The target is a PilZ domain-containing protein from Rhizobiaceae, and the sequence used here may be just one domain of it.

Target sequence: MSMIMHRAEARPGQTSATYKHFFLERPCRILVVGQHLKPKTKYNGLLRHISIGGAMIDFNPAVSLPQHFFVEIIGFPEEIGSTVVHRSGSELGVRFNMQLTPEFIRQLIRMDFAQNSIATR

Its site combines a loop near the N-terminus with a helix and tail at the C-terminus. The binder is a helical miniprotein of 92 residues.

Starting binder: NEDEEFAEEVEKIDFEKDDPEDALLDFLSFFKRVKGSLRRVEILLKFIDKFEEKVISKFPKEERKEVKEILKSAKSKLKAKKKEIKEKLKKQ

Predicted complex (target, then binder):
């Protein structure tokens, strides 16, 4: 089912399905903050869909993650505070700790389209 | 089948009730789901014609040129993808 066409009422433990979601395939990073002067650990991921309230990320299921981390979308400077909602196989569902603006979503989707081809460029 | 589900999802984009920006973003999101399907390419190409007819006028006048350019780019990308898919089918 396409999540672009759905908005659902928020419930505890649900992923980002409450808000309108848009599909994309954009590289992102999971930034895990280390303790006691340790540097941040960065893991690569692929952003599969996003809303103002959350996202679904393709992510290596073998990597253990804390409950809270930051998501960085490649091409954008923001480090987005995020909380795990679920993990199933390579699917990583997150909720954003603060909502993104509709304008950010507009810019993200339009820029991603402009920068990418349908495997023909 | 999956192509028919794709077509049904594209048809759910409601031009009459949605913010025209949301309709545009929904449409652009479907490009990631073409997956080498000639039928999906044709579905989106047909949908662009409908989108141009019904949605452009709902944007503020100052934004219409940019939206038209986005749709022109989308049509170009779909035509290029169509050619790529047809070439791959000939090699089989």
């Amino acid at each position: 089912m396409s999540m672009i066409m759905h908005r659902a009422e928020a419930r505890p433990g649900q992923t980002s399905a409450t808000y309108k979601h848009f599909f994309l395939e954009r590289p992102c990073r999971i930034l895990v903050v280390g303790q006691h002067l340790k540097p941040k650990t960065k893991y690569n991921g692929l952003l599969r869909h996003i809303s103002i309230g959350g996202a679904m990320i393709d992510f290596n299921p073998a990597v253990s993650l804390p409950q809270h981390f930051f998501v960085e979308i490649i091409g954008f400077p923001e480090e987005i505070g995020s909380t795990v909602v679920h993990r199933s196989g390579s699917e990583l569902g997150v909720r954003f700790n603060m909502q993104l603006t509709p304008e950010f979503i507009r810019q993200l989707i339009r820029m991603d389209f402009a920068q990418n081809s349908i495997a023909t460029r | 089948n999956e192509d028919e589900e794709f077509a049904e999802e594209v048809e759910k984009i409601d031009f009459e009730k949605d913010d025209p920006e949301d309709a545009l973003l929904d449409f652009l999101s479907f490009f990631k789901r073409v997956k080498g399907s000639l039928r999906r390419v044709e579905i989106l190409l047909k949908f662009i014609d409908k989108f141009e007819e019904k949605v452009i006028s709902k944007f503020p006048k100052e934004e219409r040129k940019e939206v038209k350019e986005i749709l022109k780019s989308a049509k170009s990308k779909l035509k290029a993808k169509k050619k790529e898919i047809k070439e791959k089918l000939k090699k089989q």

On the target, the loop runs from Lys20 to Glu25, the helix presents Arg106, Ile109, Arg110, Asp112 and Phe113, and the tail spans Asn116 to Arg121. All structures and outcomes here come from computation, with nothing measured at the bench. Each step makes one or more mutations in the template, meaning the best binder so far.

Q: What do p.Glu21Met and p.Ser73Ile do to the starting binder?

A: They bring a large predicted loss, and the template stays as it is. Glu21, on binder helix 2, forms salt bridges with the target's Arg106 and Arg110, while Ser73, on binder helix 4, only grazes target Phe113. The variant cannot be placed reliably on the target. Losing the acid that pairs with those arginines is a plausible cause, though the isoleucine may contribute.

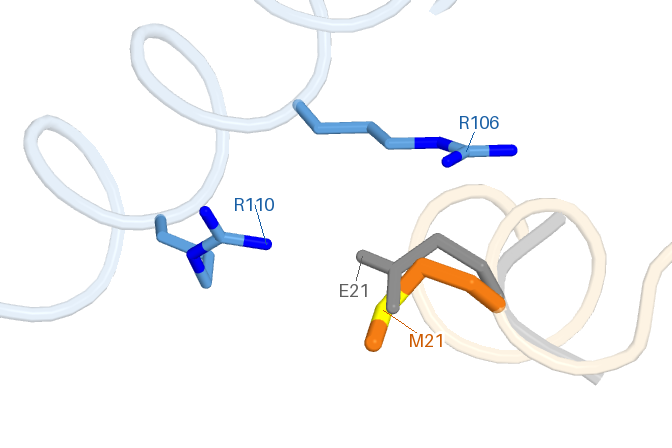
The p.Glu21Met mutation, with the old side chain in gray, the new one in orange, and target Arg106 and Arg110 in blue. Only one of the repeated predictions is pictured each time, with dashes for its possible hydrogen bonds; the discussion ignores those that don't recur across predictions.

Q: How does the binder fare with p.Asp18Asn and p.Lys77Gln?

A: It comes out ahead in the prediction and becomes the template. On binder helix 4, Lys77 lies against target Phe113 and Ile118 and hydrogen-bonds to the target backbone at Asn116. The neutral glutamine instead rests on target Ser117 and hydrogen-bonds to it. Binder loop residue 18 loses a faint contact with target Lys20. Elsewhere, binder Leu28 and Ser73 settle onto target Ile109 and Phe113, respectively, while binder Lys32 leaves target Glu25. Neither mutation can be credited alone.

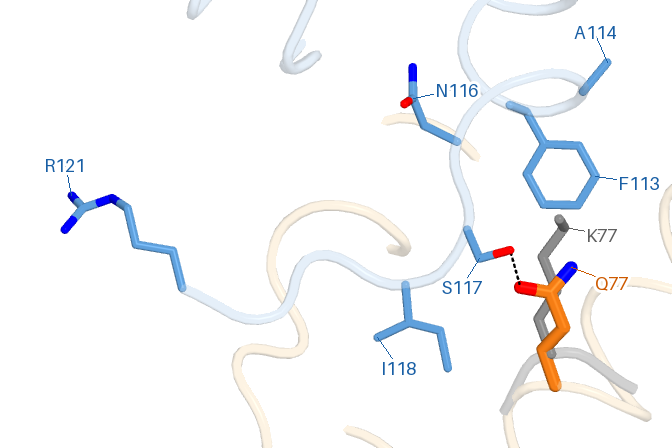
The p.Lys77Gln mutation, with target residues including Phe113, Asn116, Ser117 and Ile118.

Q: What happens when p.Lys32Arg exchanges one positive side chain for another?

A: The variant is predicted to bind more tightly and is carried forward. Lysine at this helix 2 position already touches target Phe23 and Leu24 and forms a salt bridge with target Asp112. Arginine keeps all that, reaches the target's Glu25 and Asn116, and hydrogen-bonds to the target backbone at Asp112, Asn116 and Ser117. Its broad guanidinium group probably suits this junction because it can donate hydrogen bonds in several directions.

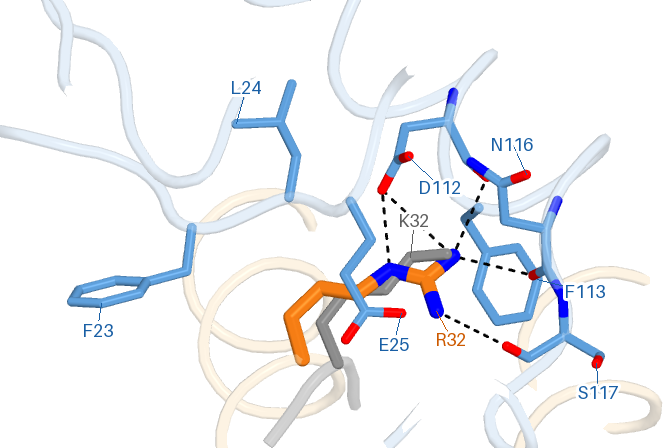
The p.Lys32Arg mutation, with target residues including Phe23, Asp112, Asn116 and Ser117.

Q: What comes of combining p.Leu25Val, p.Asp26Glu and p.Arg32Asp?

A: This step is predicted to be severely damaging and is dropped. On the template's helix 2, Leu25 nestles against target Phe22, Arg106 and Ile109, Asp26 pairs with target Lys20, and Arg32 pairs with target Asp112. No dependable complex emerges for the variant. Valine has less reach than leucine, and an aspartate at position 32 would face another acid, but the blame cannot be divided.

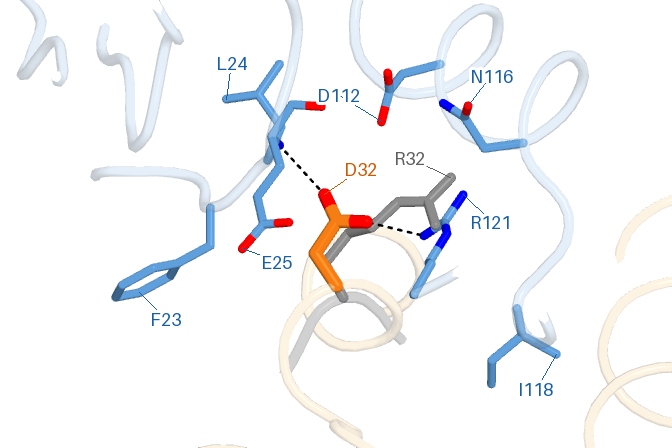
The p.Arg32Asp mutation, with target residues including Glu25, Asp112 and Asn116.

Q: What does the charge reversal p.Glu53Lys do?

A: It is predicted to be harmless but brings no gain, so the template keeps Glu53. Neither side chain at this position on binder helix 3 makes lasting contact with the target, which probably explains the indifference.

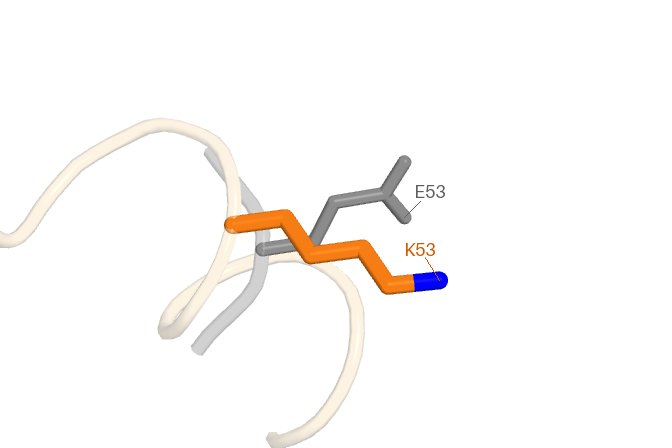
The p.Glu53Lys mutation, with no target residue near enough to draw.

Q: How does p.Val67Tyr turn out?

A: It comes out far behind in the prediction, and valine stays. Val67, on binder helix 4, only brushes target Arg110, and the tyrosine variant has no trustworthy bound arrangement. The large ring may crowd the interface or the binder's own helices, but the contacts do not settle this.

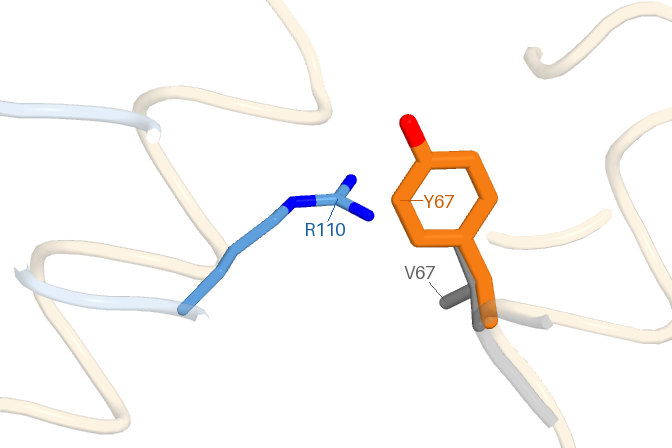
The p.Val67Tyr variant laid onto the template's pose, with target Arg110.

Q: What about p.Asn1Ser?

A: The prediction is essentially unchanged, and the template stands. Both residues are small and polar, and neither engages the target steadily from the binder's N-terminus.

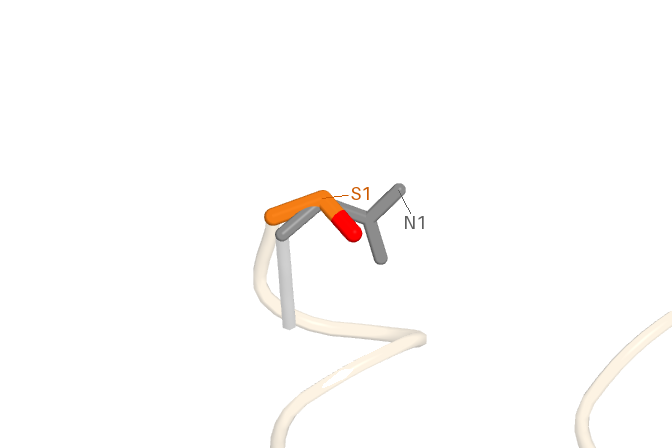
The p.Asn1Ser mutation, with no target residue within drawing range.

Q: What follows from p.Glu21Arg together with p.Ala74Gly?

A: A large predicted loss follows, so neither is kept. Binder Arg21 still lies against target Arg106, but the glutamate's salt bridge to target Arg110 is gone. On binder helix 4, glycine lacks the methyl group with which Ala74 meets target Phe113. Binder Val34 and Ser73 also lose their packing. Binder Asp19 and Asp22 pick up salt bridges to target Arg106, apparently too little to offset the reversed charge and looser fit.

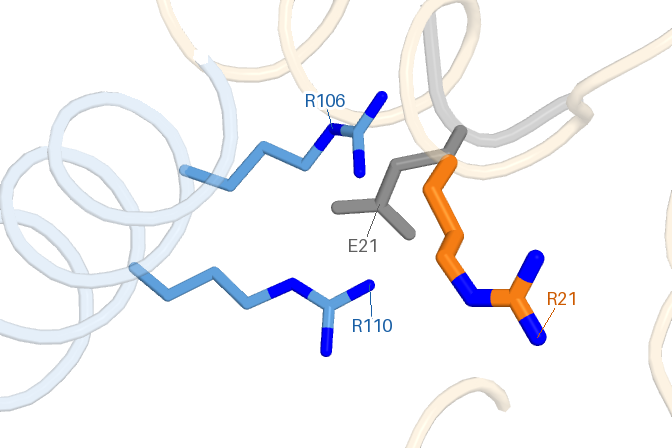
The p.Glu21Arg mutation beside target Arg106 and Arg110.

Q: What is the effect of p.Arg33Trp?

A: It is predicted to be very harmful, and the template keeps Arg33. This arginine on binder helix 2 leans on target Phe23, whereas tryptophan meets target Ile4 and the binder shifts position. New salt bridges form, but binder Arg32 loses its contact with target Phe23 and its hydrogen bond to the backbone of target Asp112. The bulky ring seems to favor a placement that disturbs its neighbor.

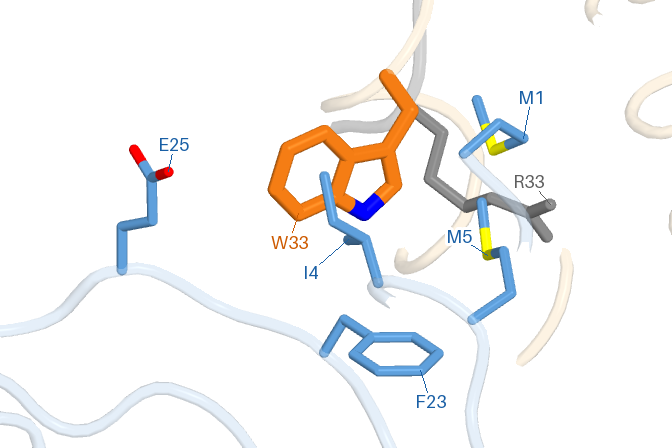
The p.Arg33Trp mutation, with target Met1, Ile4, Met5, Phe23 and Glu25.

Q: Where do p.Ala23Val, p.Asp26Asn and p.Arg32Lys leave the binder?

A: The trio is predicted to be tolerated, about level with the template, which is retained. On binder helix 2, position 23 makes no steady target contact either way, and Asn26 replaces the salt bridge to target Lys20 with a hydrogen bond. Binder Lys32 keeps the bridge to target Asp112 but gives up arginine's backbone hydrogen bonds. Given arginine's earlier advantage, the other mutations may compensate, though the contacts do not show how.

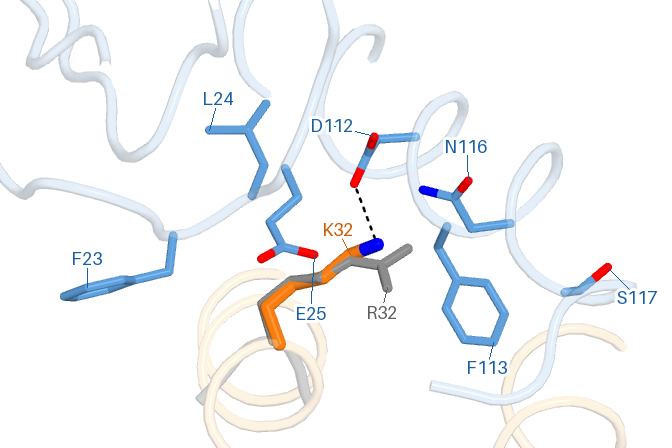
The p.Arg32Lys mutation, with target residues including Phe23, Leu24, Asp112 and Asn116.

Q: How do p.Leu25Lys and p.Ile70Val fare?

A: They come out far behind in the prediction and are discarded. In the template, Leu25 sits against target Phe22, Arg106 and Ile109, and Ile70 against target Phe113. The variant finds no convincing position. Lysine would bring a positive charge into a greasy patch beside an arginine, and valine would shorten a hydrophobic contact, so either could matter.

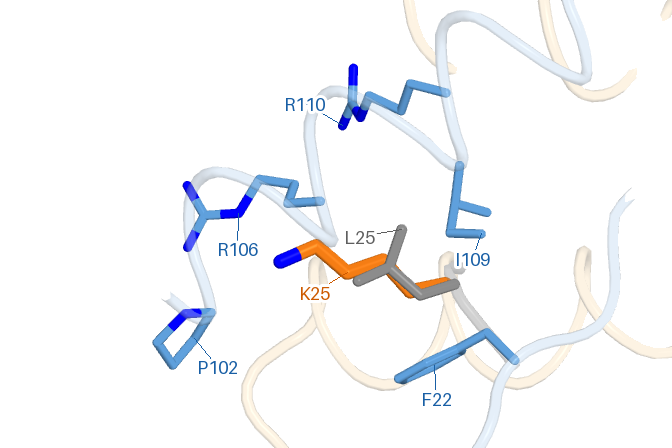
The p.Leu25Lys variant laid onto the template's pose, with target residues including Phe22, Arg106 and Ile109.

Q: What do p.Ile70Met, p.Lys81Leu and p.Glu87Ala do together?

A: These helix 4 mutations are predicted to be advantageous, and all three enter the template. Binder Met70 maintains the contact with target Phe113. Binder Leu81 touches target Ile118, as lysine does, and adds target Thr120, while binder position 87 has no steady partner before or after. A better nonpolar fit along the target's tail is a reasonable guess, although this step isolates no mutation.

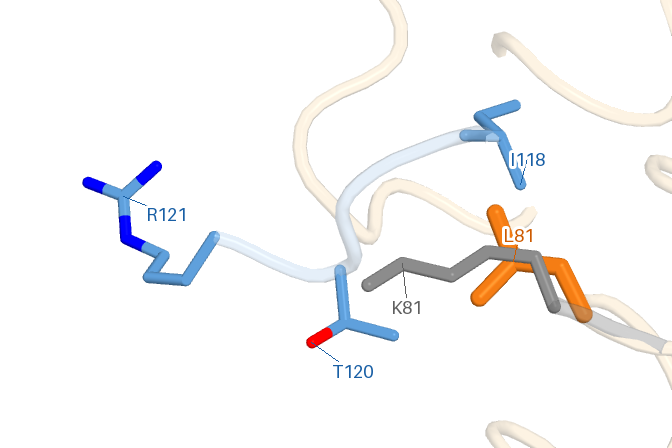
The p.Lys81Leu mutation, with target Ile118, Thr120 and Arg121.

Q: What happens with p.Lys58Asp and p.Met70Glu?

A: The variant is predicted to bind more weakly and is set aside. Position 58, on binder helix 3, has no regular contact with the target. Binder Glu70 still meets target Phe113 and even gains a salt bridge to target Arg110. Holding a carboxylate against an aromatic ring may cost more than the bridge returns, or the helix 3 change may affect the binder itself.

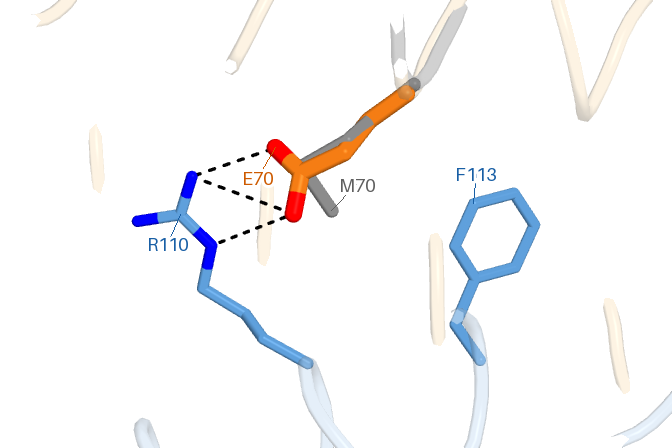
The p.Met70Glu mutation beside target Arg110 and Phe113.

Q: How does the binder respond to p.Ser73Glu?

A: The mutation is predicted to be harmless, with no clear gain, so serine remains. Both side chains rest against target Phe113. Binder Gln77 gains contact with target Ser117 while binder Leu78 loses target Ile118, changes that may roughly cancel.

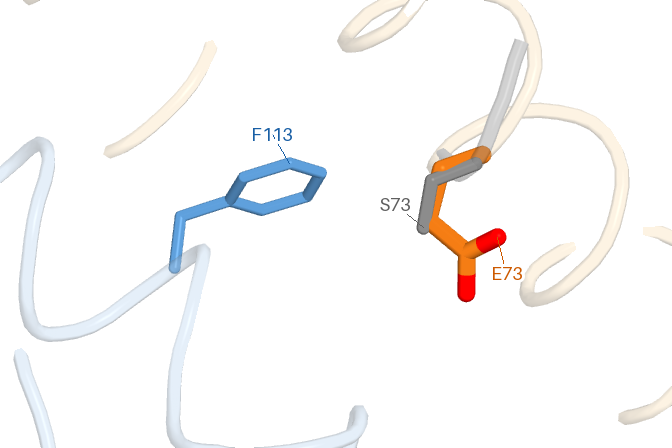
The p.Ser73Glu mutation beside target Phe113.

Q: What does p.Leu81Arg bring?

A: It brings a predicted loss, and the template keeps leucine. Arginine still reaches target Ile118 but lets go of target Thr120, much like the original lysine. This single mutation suggests that the tail prefers a compact hydrophobic partner here to a long, positively charged one.

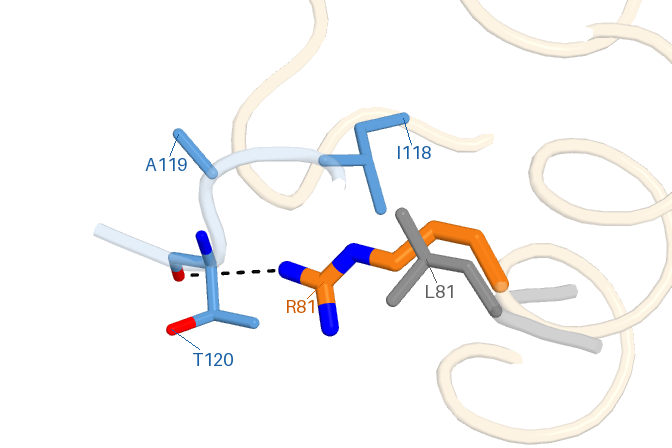
The p.Leu81Arg mutation, with target Ile118, Ala119 and Thr120.

Q: What results from p.Gly36Arg, p.Ser73Glu and p.Gln77Lys?

A: The set is predicted to be highly damaging and is not adopted. In the template, loop residue Gly36 makes a backbone-to-backbone hydrogen bond with target Thr120. Arginine loses that bond and puts its charge near target Arg121. Binder Gln77, which by now hydrogen-bonds to the backbone of target Ile118, gives way to a lysine that bonds to the target backbone at Phe113 and Asn116. Binder Val34 and Leu78 also lose target Ile118. Binder Glu73 still touches target Phe113 and is tolerated alone, so suspicion falls on the other two mutations.

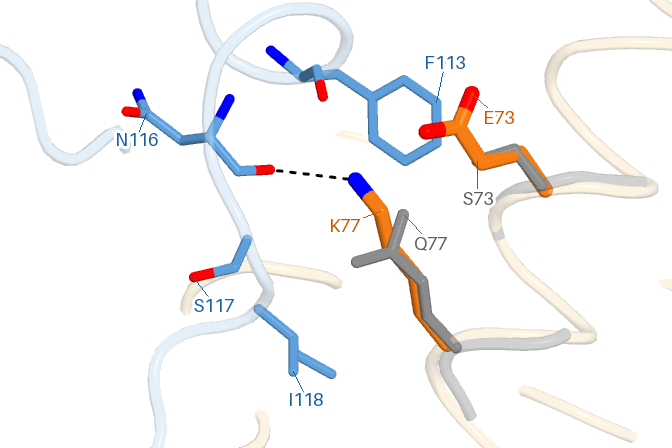
The p.Gln77Lys and p.Ser73Glu mutations, with target Phe113, Asn116, Ser117 and Ile118.

Q: How does p.Leu24Lys compare with the template?

A: It comes out far behind in the prediction, so leucine stays. Leu24, on binder helix 2, makes only glancing contact with target Arg110. Lysine places a like charge beside that arginine, and binder Glu21 loses its salt bridge to target Arg106. Repulsion is a likely cause, perhaps along with poorer packing inside the binder.

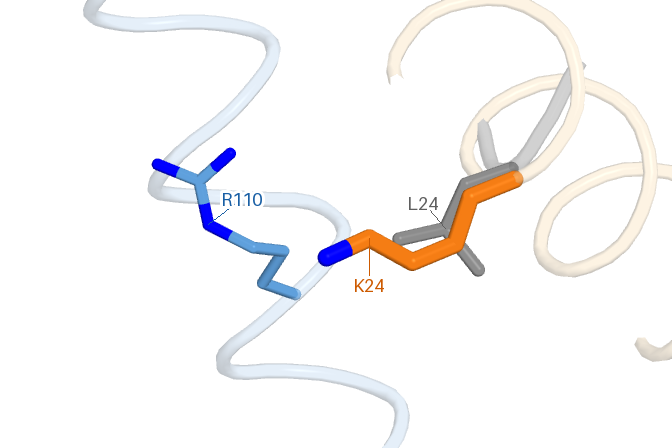
The p.Leu24Lys mutation beside target Arg110.

The best design overall carries p.Asp18Asn, p.Lys32Arg, p.Ile70Met, p.Lys77Gln, p.Lys81Leu and p.Glu87Ala. It comes out far ahead of the starting binder in the prediction, and its interface is modelled with confidence.

Final binder: NEDEEFAEEVEKIDFEKNDPEDALLDFLSFFRRVKGSLRRVEILLKFIDKFEEKVISKFPKEERKEVKEMLKSAKSQLKALKKEIKAKLKKQ

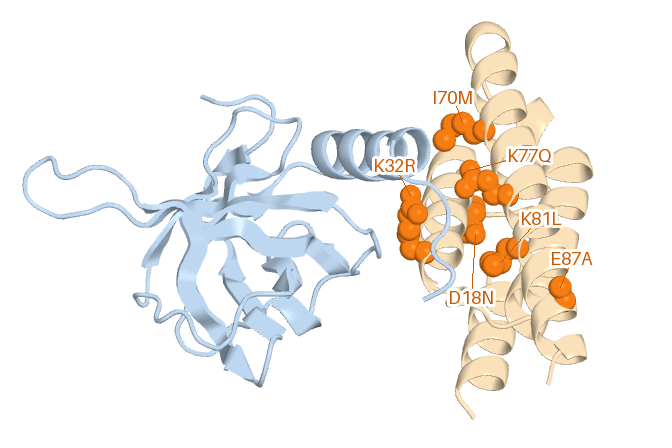
The whole final complex, with the target in pale blue, the binder in pale orange, and side chains that differ from the start as orange spheres.

The predictions favor a binder that covers the target's hydrophobic residues and matches the charges around them. Binder Leu25 and Leu28 supply nonpolar surface around target Phe22 and Ile109, while binder Phe31, Met70 and Ala74 surround target Phe113. Along the tail, binder Val34, Leu78 and Leu81 gather on target Ile118, with leucine preferred over arginine at position 81.

Among the polar contacts, they favor an acid at binder position 21, facing target Arg106 and Arg110, and a positive residue at binder position 32, facing target Asp112. Arginine is ahead of lysine there in the direct comparison. Binder Gly36 and Gln77 hydrogen-bond to the tail's backbone, although the evidence for them, as for Glu21 and Leu25, comes from combined mutations.

The changes to avoid, by these predictions, are positive charges near the target's arginines (binder positions 24 and, less certainly, 21, 25 and 36), probably acids at binder positions 32 and 70, and bulky aromatic rings at binder positions 33 and 67.